Q: How can a small helical protein fit a surface that mixes acidic and basic side chains with exposed nonpolar ones? Charges need water or a partner, while nonpolar groups favor burial. That is the problem at this site on the Streptococcus [ribosomal protein bS18]-alanine N-acetyltransferase.

The target sequence is: MIEVEEYRGQEELAPALYEILADVYTTSPWTVEQMERDLVQPETVYYLAKQGGDILGFLAVQQLADELEILQIAVKKDAQGQGIAGSLLDCIKSFAGSVFLEVRASNQRAKGLYERYGFEEIGRRKGYYHGPVEDAIVMKREKDER

The starting 72-residue minibinder is: GGRMPEFDSAELAALFLKKLAREMIRDGIVENPEEMRALFLYLYKLIESDPEAAQAEIEEYAREFYEILRRQ

Predicted structure:
């Protein structure tokens, strides 16, 4: 059974999360040291998807005022296709403010997932990503007024 | 100088500036992250009240941060 929980700083986490990023990407977007610095930021919250003590994926978000930004969402390759990314996004489903993210323009599967979670494209950043060079799509989920 | 993006709105400019600030914090360049947080709270309020003024301020900060990161 996949369980999702909020990280509360109970244990050293950065190497495990780095391994997930290194598994998912050819080049990890963050080093272990950058992960460590991010994990201690007071505005940053990590959600972990676990099975039997193993971390299969995570969601990193940052809240400032009434806005939330998704910094990273990653699921190990051998655990993909099981709805884990959706379960991670469910953790921020009730957040009332606006939510933002950036995604590679070519990543149709991720864009489809975000659209199902209420995100819409609001902009594009030319040449934002590297390895290879690619545009980023900026997406926003509007604040919940109900 | 350099190749800083152009922005269509204050909201998009602010998201870019926040990314630069996060990189500076993660890279250990920023000595006082609390000042960064205070800046963004101010800028987000300015976006609501005067988005044109907000965008001008955000773009100026973005040029400064972009140059700092480029030199690393």
């Amino acid at each position: 059974m996949i369980e999702v929980e909020e990280y509360r700083g109970q244990e050293e986490l950065a190497p495990a999360l780095y391994e997930i990023l290194a598994d998912v990407y050819t080049t990890s977007p963050w080093t272990v040291e950058q992960m460590e610095r991010d994990l201690v930021q007071p505005e940053t919250v990590y959600y972990l998807a676990k099975q039997g003590g193993d971390i299969l994926g995570f969601l990193a978000v940052q809240q400032l005022a009434d806005e939330l930004e998704i910094l990273q969402i990653a699921v190990k390759k051998d655990a993909q296709g099981q709805g884990i990314a959706g379960s991670l996004l469910d953790c921020i489903k009730s957040f009332a403010g606006s939510v933002f993210l950036e995604v590679r323009a070519s990543n149709q599967r991720a864009k489809g997932l975000y659209e199902r979670y209420g995100f819409e494209e609001i902009g594009r950043r030319k040449g934002y990503y590297h390895g290879p060079v690619e545009d980023a799509i900026v997406m926003k989920r509007e604040k919940d007024e109900r | 100088g350099g190749r800083m993006p152009e922005f269509d709105s204050a909201e998009l400019a602010a998201l870019f500036l926040k990314k630069l600030a996060r990189e500076m914090i993660r890279d250990g360049i920023v000595e006082n992250p609390e000042e960064m947080r205070a800046l963004f709270l101010y800028l987000y309020k300015l976006i609501e009240s005067d988005p044109e003024a907000a965008q001008a301020e955000i773009e100026e900060y973005a040029r400064e941060f972009y140059e700092i990161l480029r030199r690393q």

A: The binder faces the site with two helices, and each variant is compared with the best design so far. All structures and outcomes are computed, and none has been confirmed by experiment.

Q: What does D27->N do in the binder's first helix, where the aspartate hydrogen bonds to target Q34?

A: It comes out far ahead in the prediction and is carried forward. Asparagine makes a hydrogen bond to the same residue, so the contacts do not explain the gain. Shedding a negative charge near a site rich in acids may help.

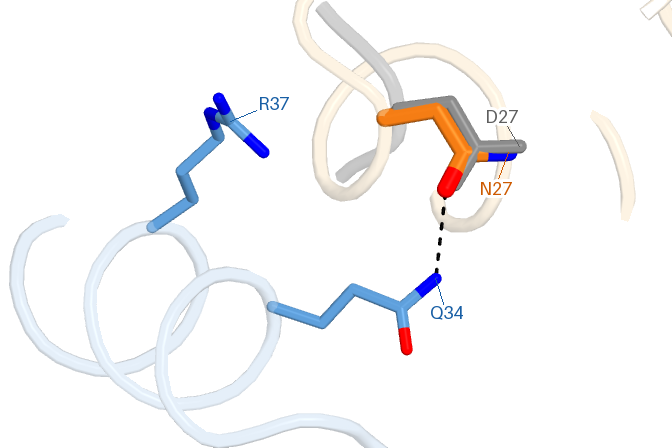
D27->N is shown with target Q34 and R37, with the old side chain gray, the new one orange and target residues blue. Dashes in these pictures mark polar contacts in a single prediction; the discussion ignores those that don't recur across predictions.

Q: What about F7->V, E11->A and K19->L together? Binder F7 grazes target R125, E11 lies against target F100 and pairs with target K140, and K19 rests on target Y128.

A: This variant falls far behind, and the prediction cannot place it reliably. Losing the salt bridge or the lysine's contact could be responsible, but the edits cannot be separated.

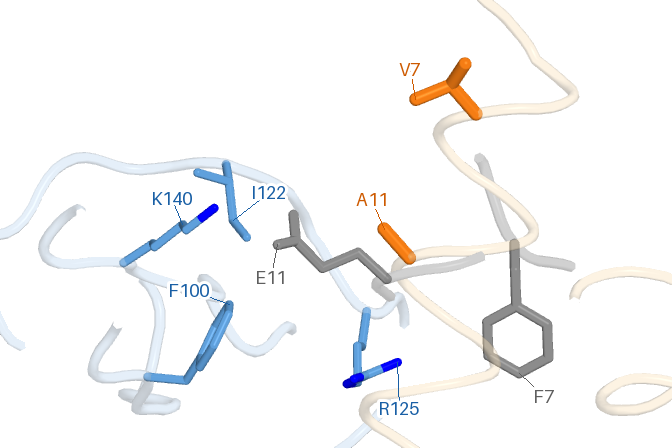
E11->A and F7->V are overlaid on the earlier design's pose, near target F100, R125 and K140.

Q: And E11->Y, R22->K and Y44->R? Binder E11 pairs with target K140, R22 meets target Q62, E69 and L71, and Y44, in the second helix, lies against target L64 and E67.

A: The prediction puts this set behind. Y11 hydrogen bonds to target E67 and K140, K22 keeps the salt bridge to target E69 but leaves L71, and R44 pairs with target D66. Binder positions 11 and 18 both lose salt bridges. The losses may outweigh the new polar contacts, though no single edit can be blamed.

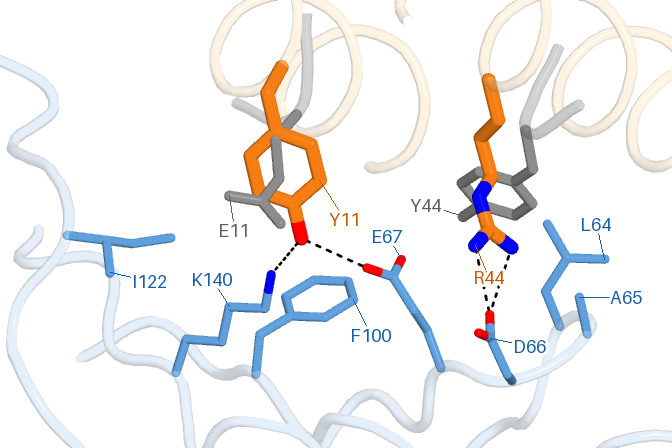
E11->Y and Y44->R are shown with target D66, E67 and K140.

Q: Suppose E11->Y comes with F16->Y and K19->I? Binder E11, F16 and K19 touch target K140, R125 and Y128, respectively.

A: That combination ends up far behind, with no dependable placement. Like the earlier set containing E11->A, it removes the charges of both E11 and K19, which hints that at least one of these residues matters.

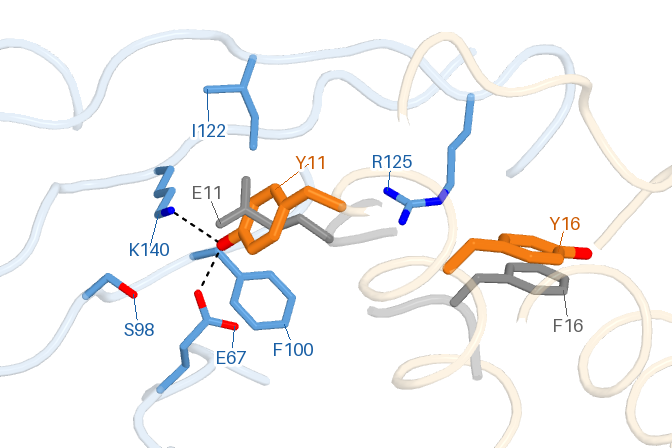
E11->Y and F16->Y appear beside target F100, R125 and K140.

Q: Binder L12 nestles against target I122, G123 and V138 and has a backbone hydrogen bond with R125. How does L12->E fare?

A: It trails by a wide margin in the prediction. The backbone bond survives, but the packing is gone. A carboxylate is probably a poor match for this nonpolar patch, where it would have to give up water.

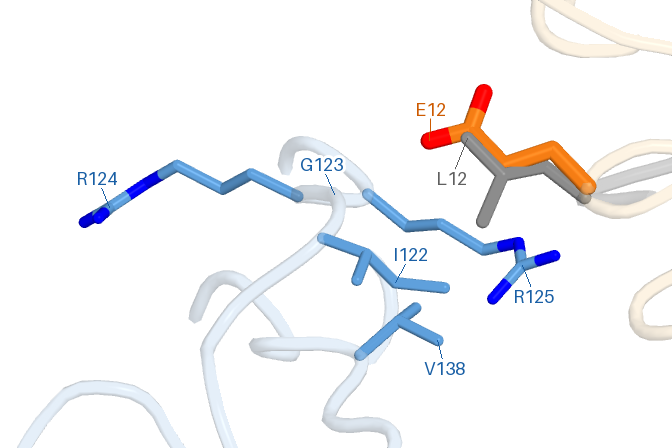
L12->E is shown with target I122, G123, R125 and V138.

Q: What happens with L15->A, where the leucine lies against target F100?

A: The variant comes out far behind. Alanine no longer reaches the ring and only brushes target R125. Binder K19 gains a salt bridge to target E102, which apparently cannot make up for the lost hydrophobic contact.

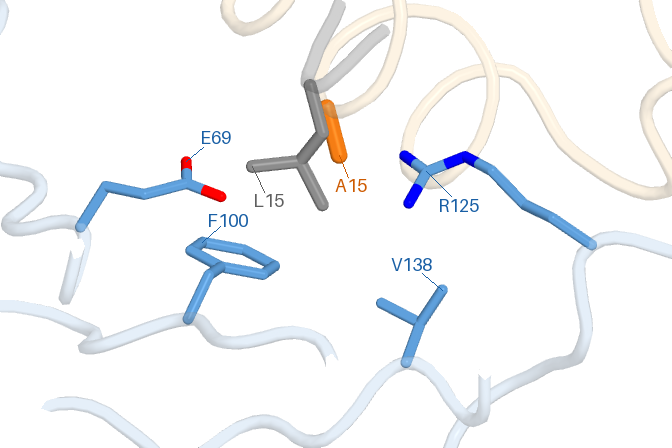
L15->A appears with target F100 and R125.

Q: Binder K18 forms a salt bridge with target E69. What does K18->Y do?

A: It drops far behind, and no trustworthy complex is predicted. Tyrosine cannot supply the positive charge, and its rigid ring may fit poorly where a flexible lysine sits.

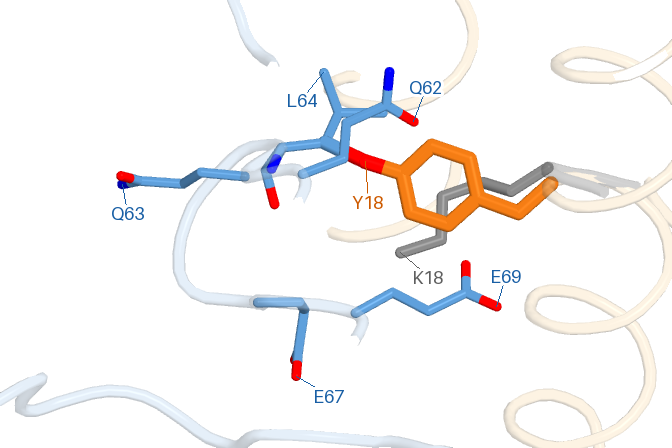
K18->Y is shown near target L64, E67 and E69.

Q: In the second helix, binder R37 touches target P42 and L64 and pairs with target E43. What about R37->V?

A: This comes out ahead in the prediction and joins N27 in the best design so far. Valine gives up the salt bridge but keeps both nonpolar contacts, and binder R22 gains a backbone hydrogen bond with target Q41. A compact side chain may let the helices settle better against this loop.

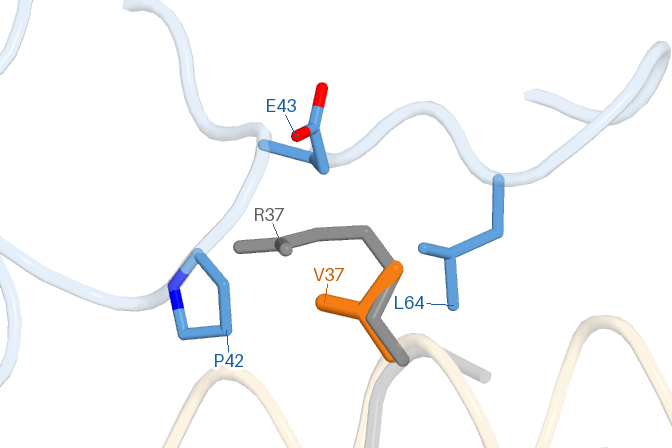
Binder R37->V is shown with target P42, E43 and L64.

Q: How does F40->L do, given that the phenylalanine rests on target L64?

A: The prediction places it far behind. Leucine still touches target L64, but binder I25 and P33 leave target P42, and R22 loses its bond with target Q41. Reducing the bulk here, with nothing added elsewhere, may shift how the binder sits.

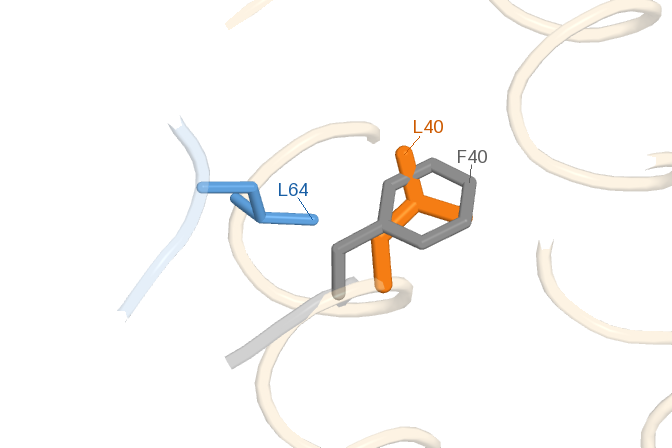
F40->L appears beside target L64.

Q: Binder G1 sits at the chain's start with no lasting target contact. What follows from G1->F?

A: It lands far behind, without a reliable predicted pose. The contacts offer no explanation for this.

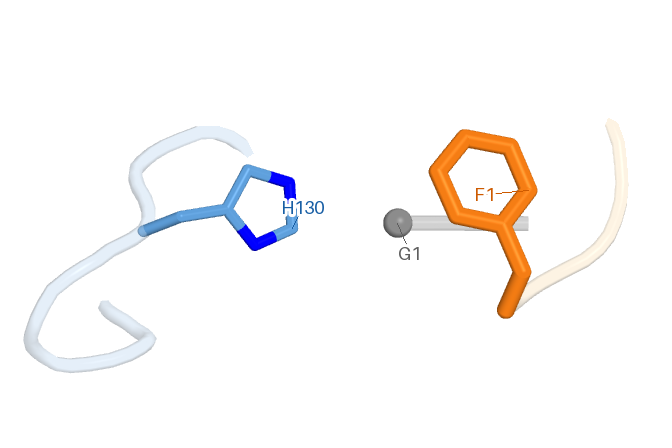
G1->F is overlaid on the earlier design's pose, near target H130.

Q: What if A14->F, V37->R and F40->L are combined? Binder A14 has no steady partner, V37 touches target P42 and L64, and F40 touches L64 too.

A: The result is about level with the best design so far, so the edits are not kept. F14 and L40 both meet target L64, while the restored arginine pairs with target E43 and hydrogen bonds to Q41. Since leucine at 40 and arginine at 37 are each unfavorable in single comparisons, the new ring plausibly compensates.

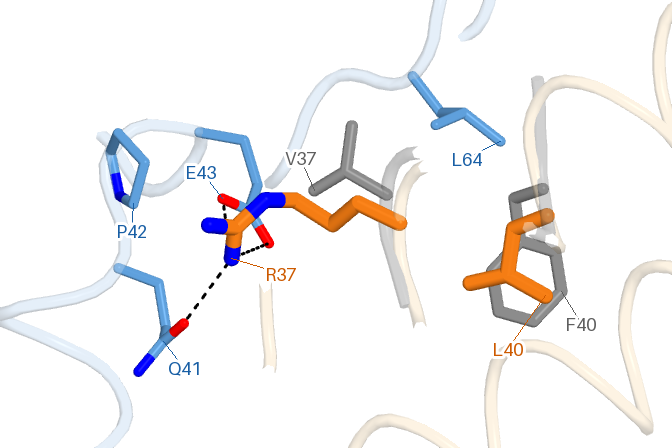
V37->R and F40->L are shown with target Q41, P42, E43 and L64.

Q: Binder Y44 lies along target E67. What does Y44->N change?

A: It puts the design far behind in the prediction. Asparagine only skims target L64 and E67, and binder K18 loses its salt bridge to target E69. The short amide probably lacks the reach and broad surface of the ring.

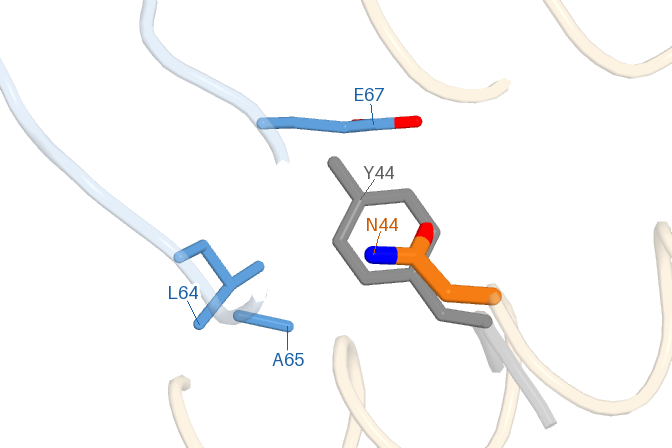
Y44->N appears with target L64, A65 and E67.

Q: And R26->Y? This arginine contacts target W30 and Q34, pairs with target D38 and has a backbone hydrogen bond with target R37.

A: Tyrosine comes out far behind, and the binder's position becomes uncertain. Arginine offers a long packing surface and a positive tip together, a combination that a neutral ring seems unable to replace.

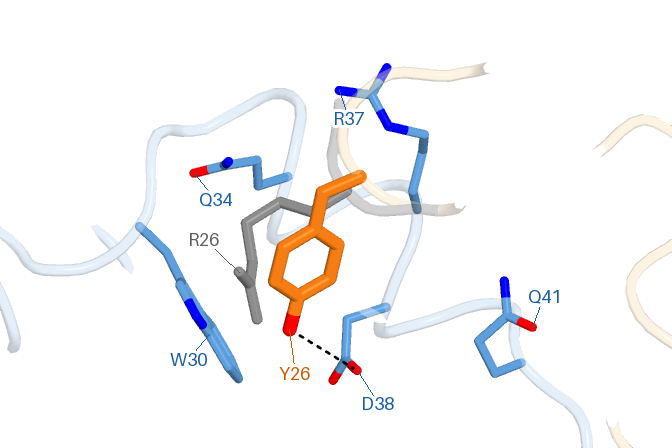
R26->Y is shown with target W30, Q34, R37 and D38.

Q: Returning to the leucine against target F100, what about L15->R?

A: The predicted result is far behind. Arginine still touches the ring and adds salt bridges to target E67 and E69, yet binder R22 and I25 lose their contacts with target Q41 and P42. Taken with the alanine variant, this suggests that the position needs both bulk and nonpolar character.

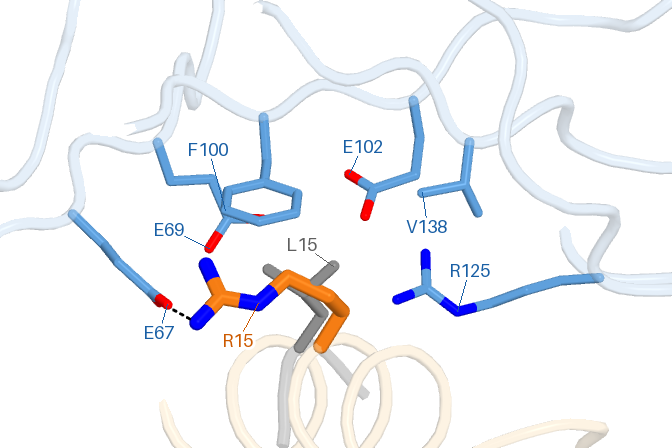
L15->R appears among target E67, E69 and F100.

Q: How do A14->F, F40->L and I47->R fare together? Binder A14 and I47 make no steady target contact, and F40 rests on target L64.

A: They come out ahead in the prediction, and all three are carried forward. F14 and L40 share target L64, R47 forms a salt bridge with target E67, and binder Y44 gains a hydrogen bond to target D66. The ring at 14 may replace bulk lost at 40 while arginine engages the acid, but the gain belongs to the set.

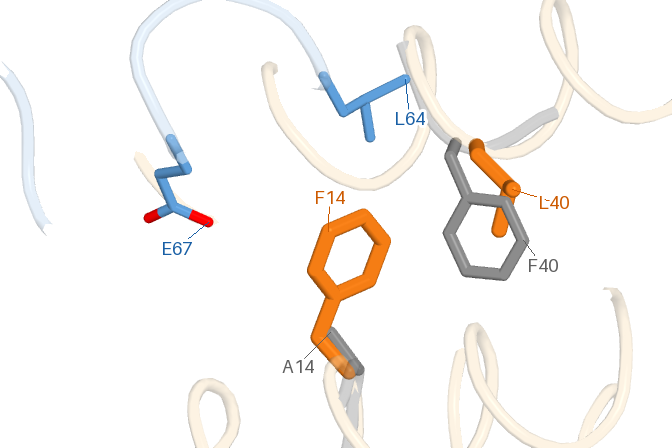
F40->L and A14->F are shown with target L64 and E67.

Q: Binder L41 also touches target L64. What does L41->M do?

A: The prediction is essentially unchanged, and leucine stays. Methionine reaches target A65 as well as L64, so either nonpolar side chain appears to serve.

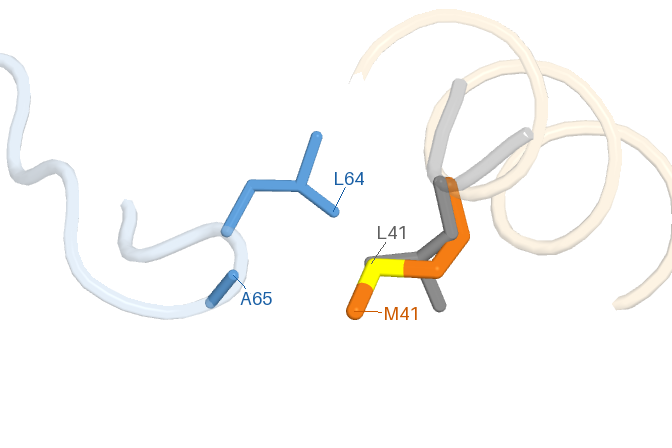
L41->M appears beside target L64 and A65.

Q: What about R26->V, at the arginine that lies against target W30, Q34 and D38 and pairs with that aspartate?

A: It comes out behind. Valine keeps the packing and the backbone bond with target R37 but loses the salt bridge, and binder K19 leaves target Y128. As with tyrosine here, the missing positive charge is a likely cause.

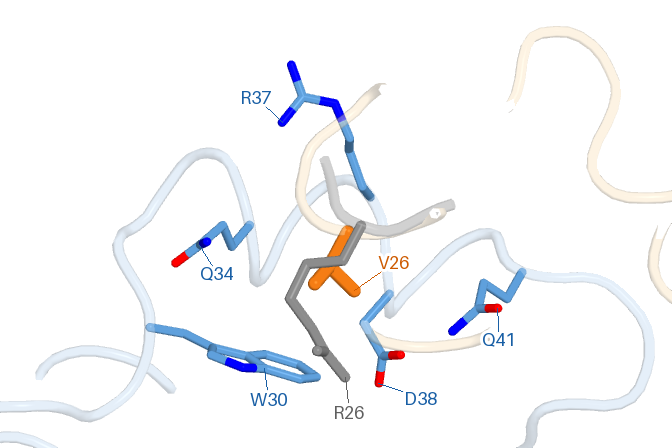
R26->V is shown with target W30, Q34, R37 and D38.

Q: Binder K19 rests on target Y128 and hydrogen bonds to it. How does K19->R compare?

A: The two are about even in the prediction, so lysine is retained. Arginine keeps the packing without the hydrogen bond, suggesting that this bond is dispensable when a long, positive side chain remains.

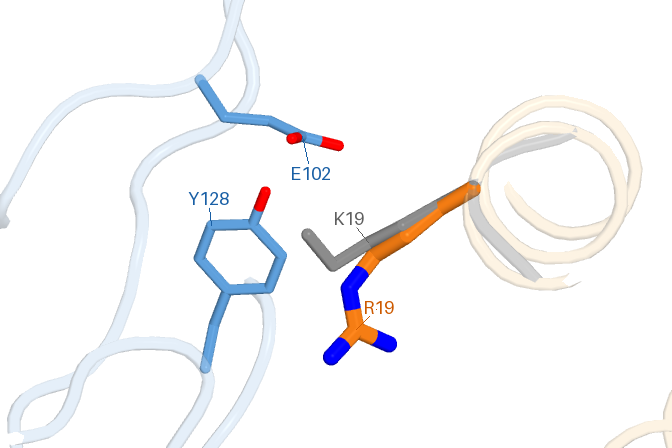
K19->R appears with target E102 and Y128.

Q: Which design is best overall?

A: The one carrying A14->F, D27->N, R37->V, F40->L and I47->R. It comes out far ahead of the start, with a confidently predicted interface.

Its sequence is: GGRMPEFDSAELAFLFLKKLAREMIRNGIVENPEEMVALLLYLYKLRESDPEAAQAEIEEYAREFYEILRRQ

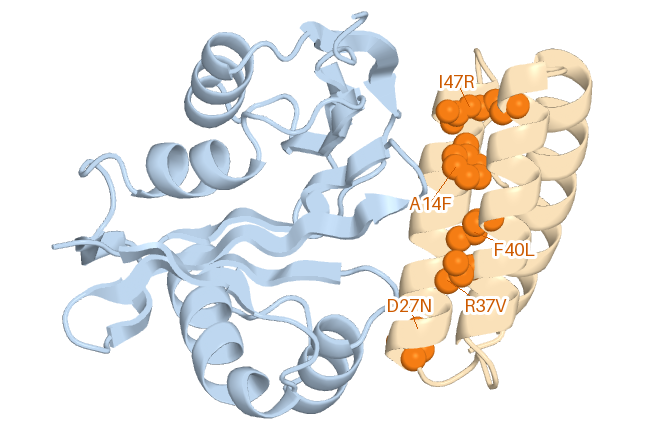
The whole final complex shows the target in pale blue, the binder in pale orange and the side chains that differ from the start as orange spheres.

Q: What does this target want from a binder?

A: The predictions favor nonpolar packing bordered by well-placed charges. Binder L12 covers target I122, G123 and V138, and L15 covers target F100. Binder F14, L40 and L41 gather around target L64, apparently needing a ring at either 14 or 40. Compact V37 suits target P42, and aromatic Y44 lies along target A65 to E67.

Around these, the favored design pairs binder K18 and R22 with target E69, R26 with target D38, R47 with target E67, and E11 with target K140, although the roles of E11, R22 and R47 are never isolated. It has a long, positive side chain at 19 by target Y128 and a neutral amide at 27 by target Q34.

The predictions disfavor an acid at binder position 12, alanine or arginine at 15, a short amide at 44, phenylalanine at 1, and the neutral replacements tried at 18 and 26. An added salt bridge does not guarantee a predicted gain, particularly when contacts elsewhere are lost.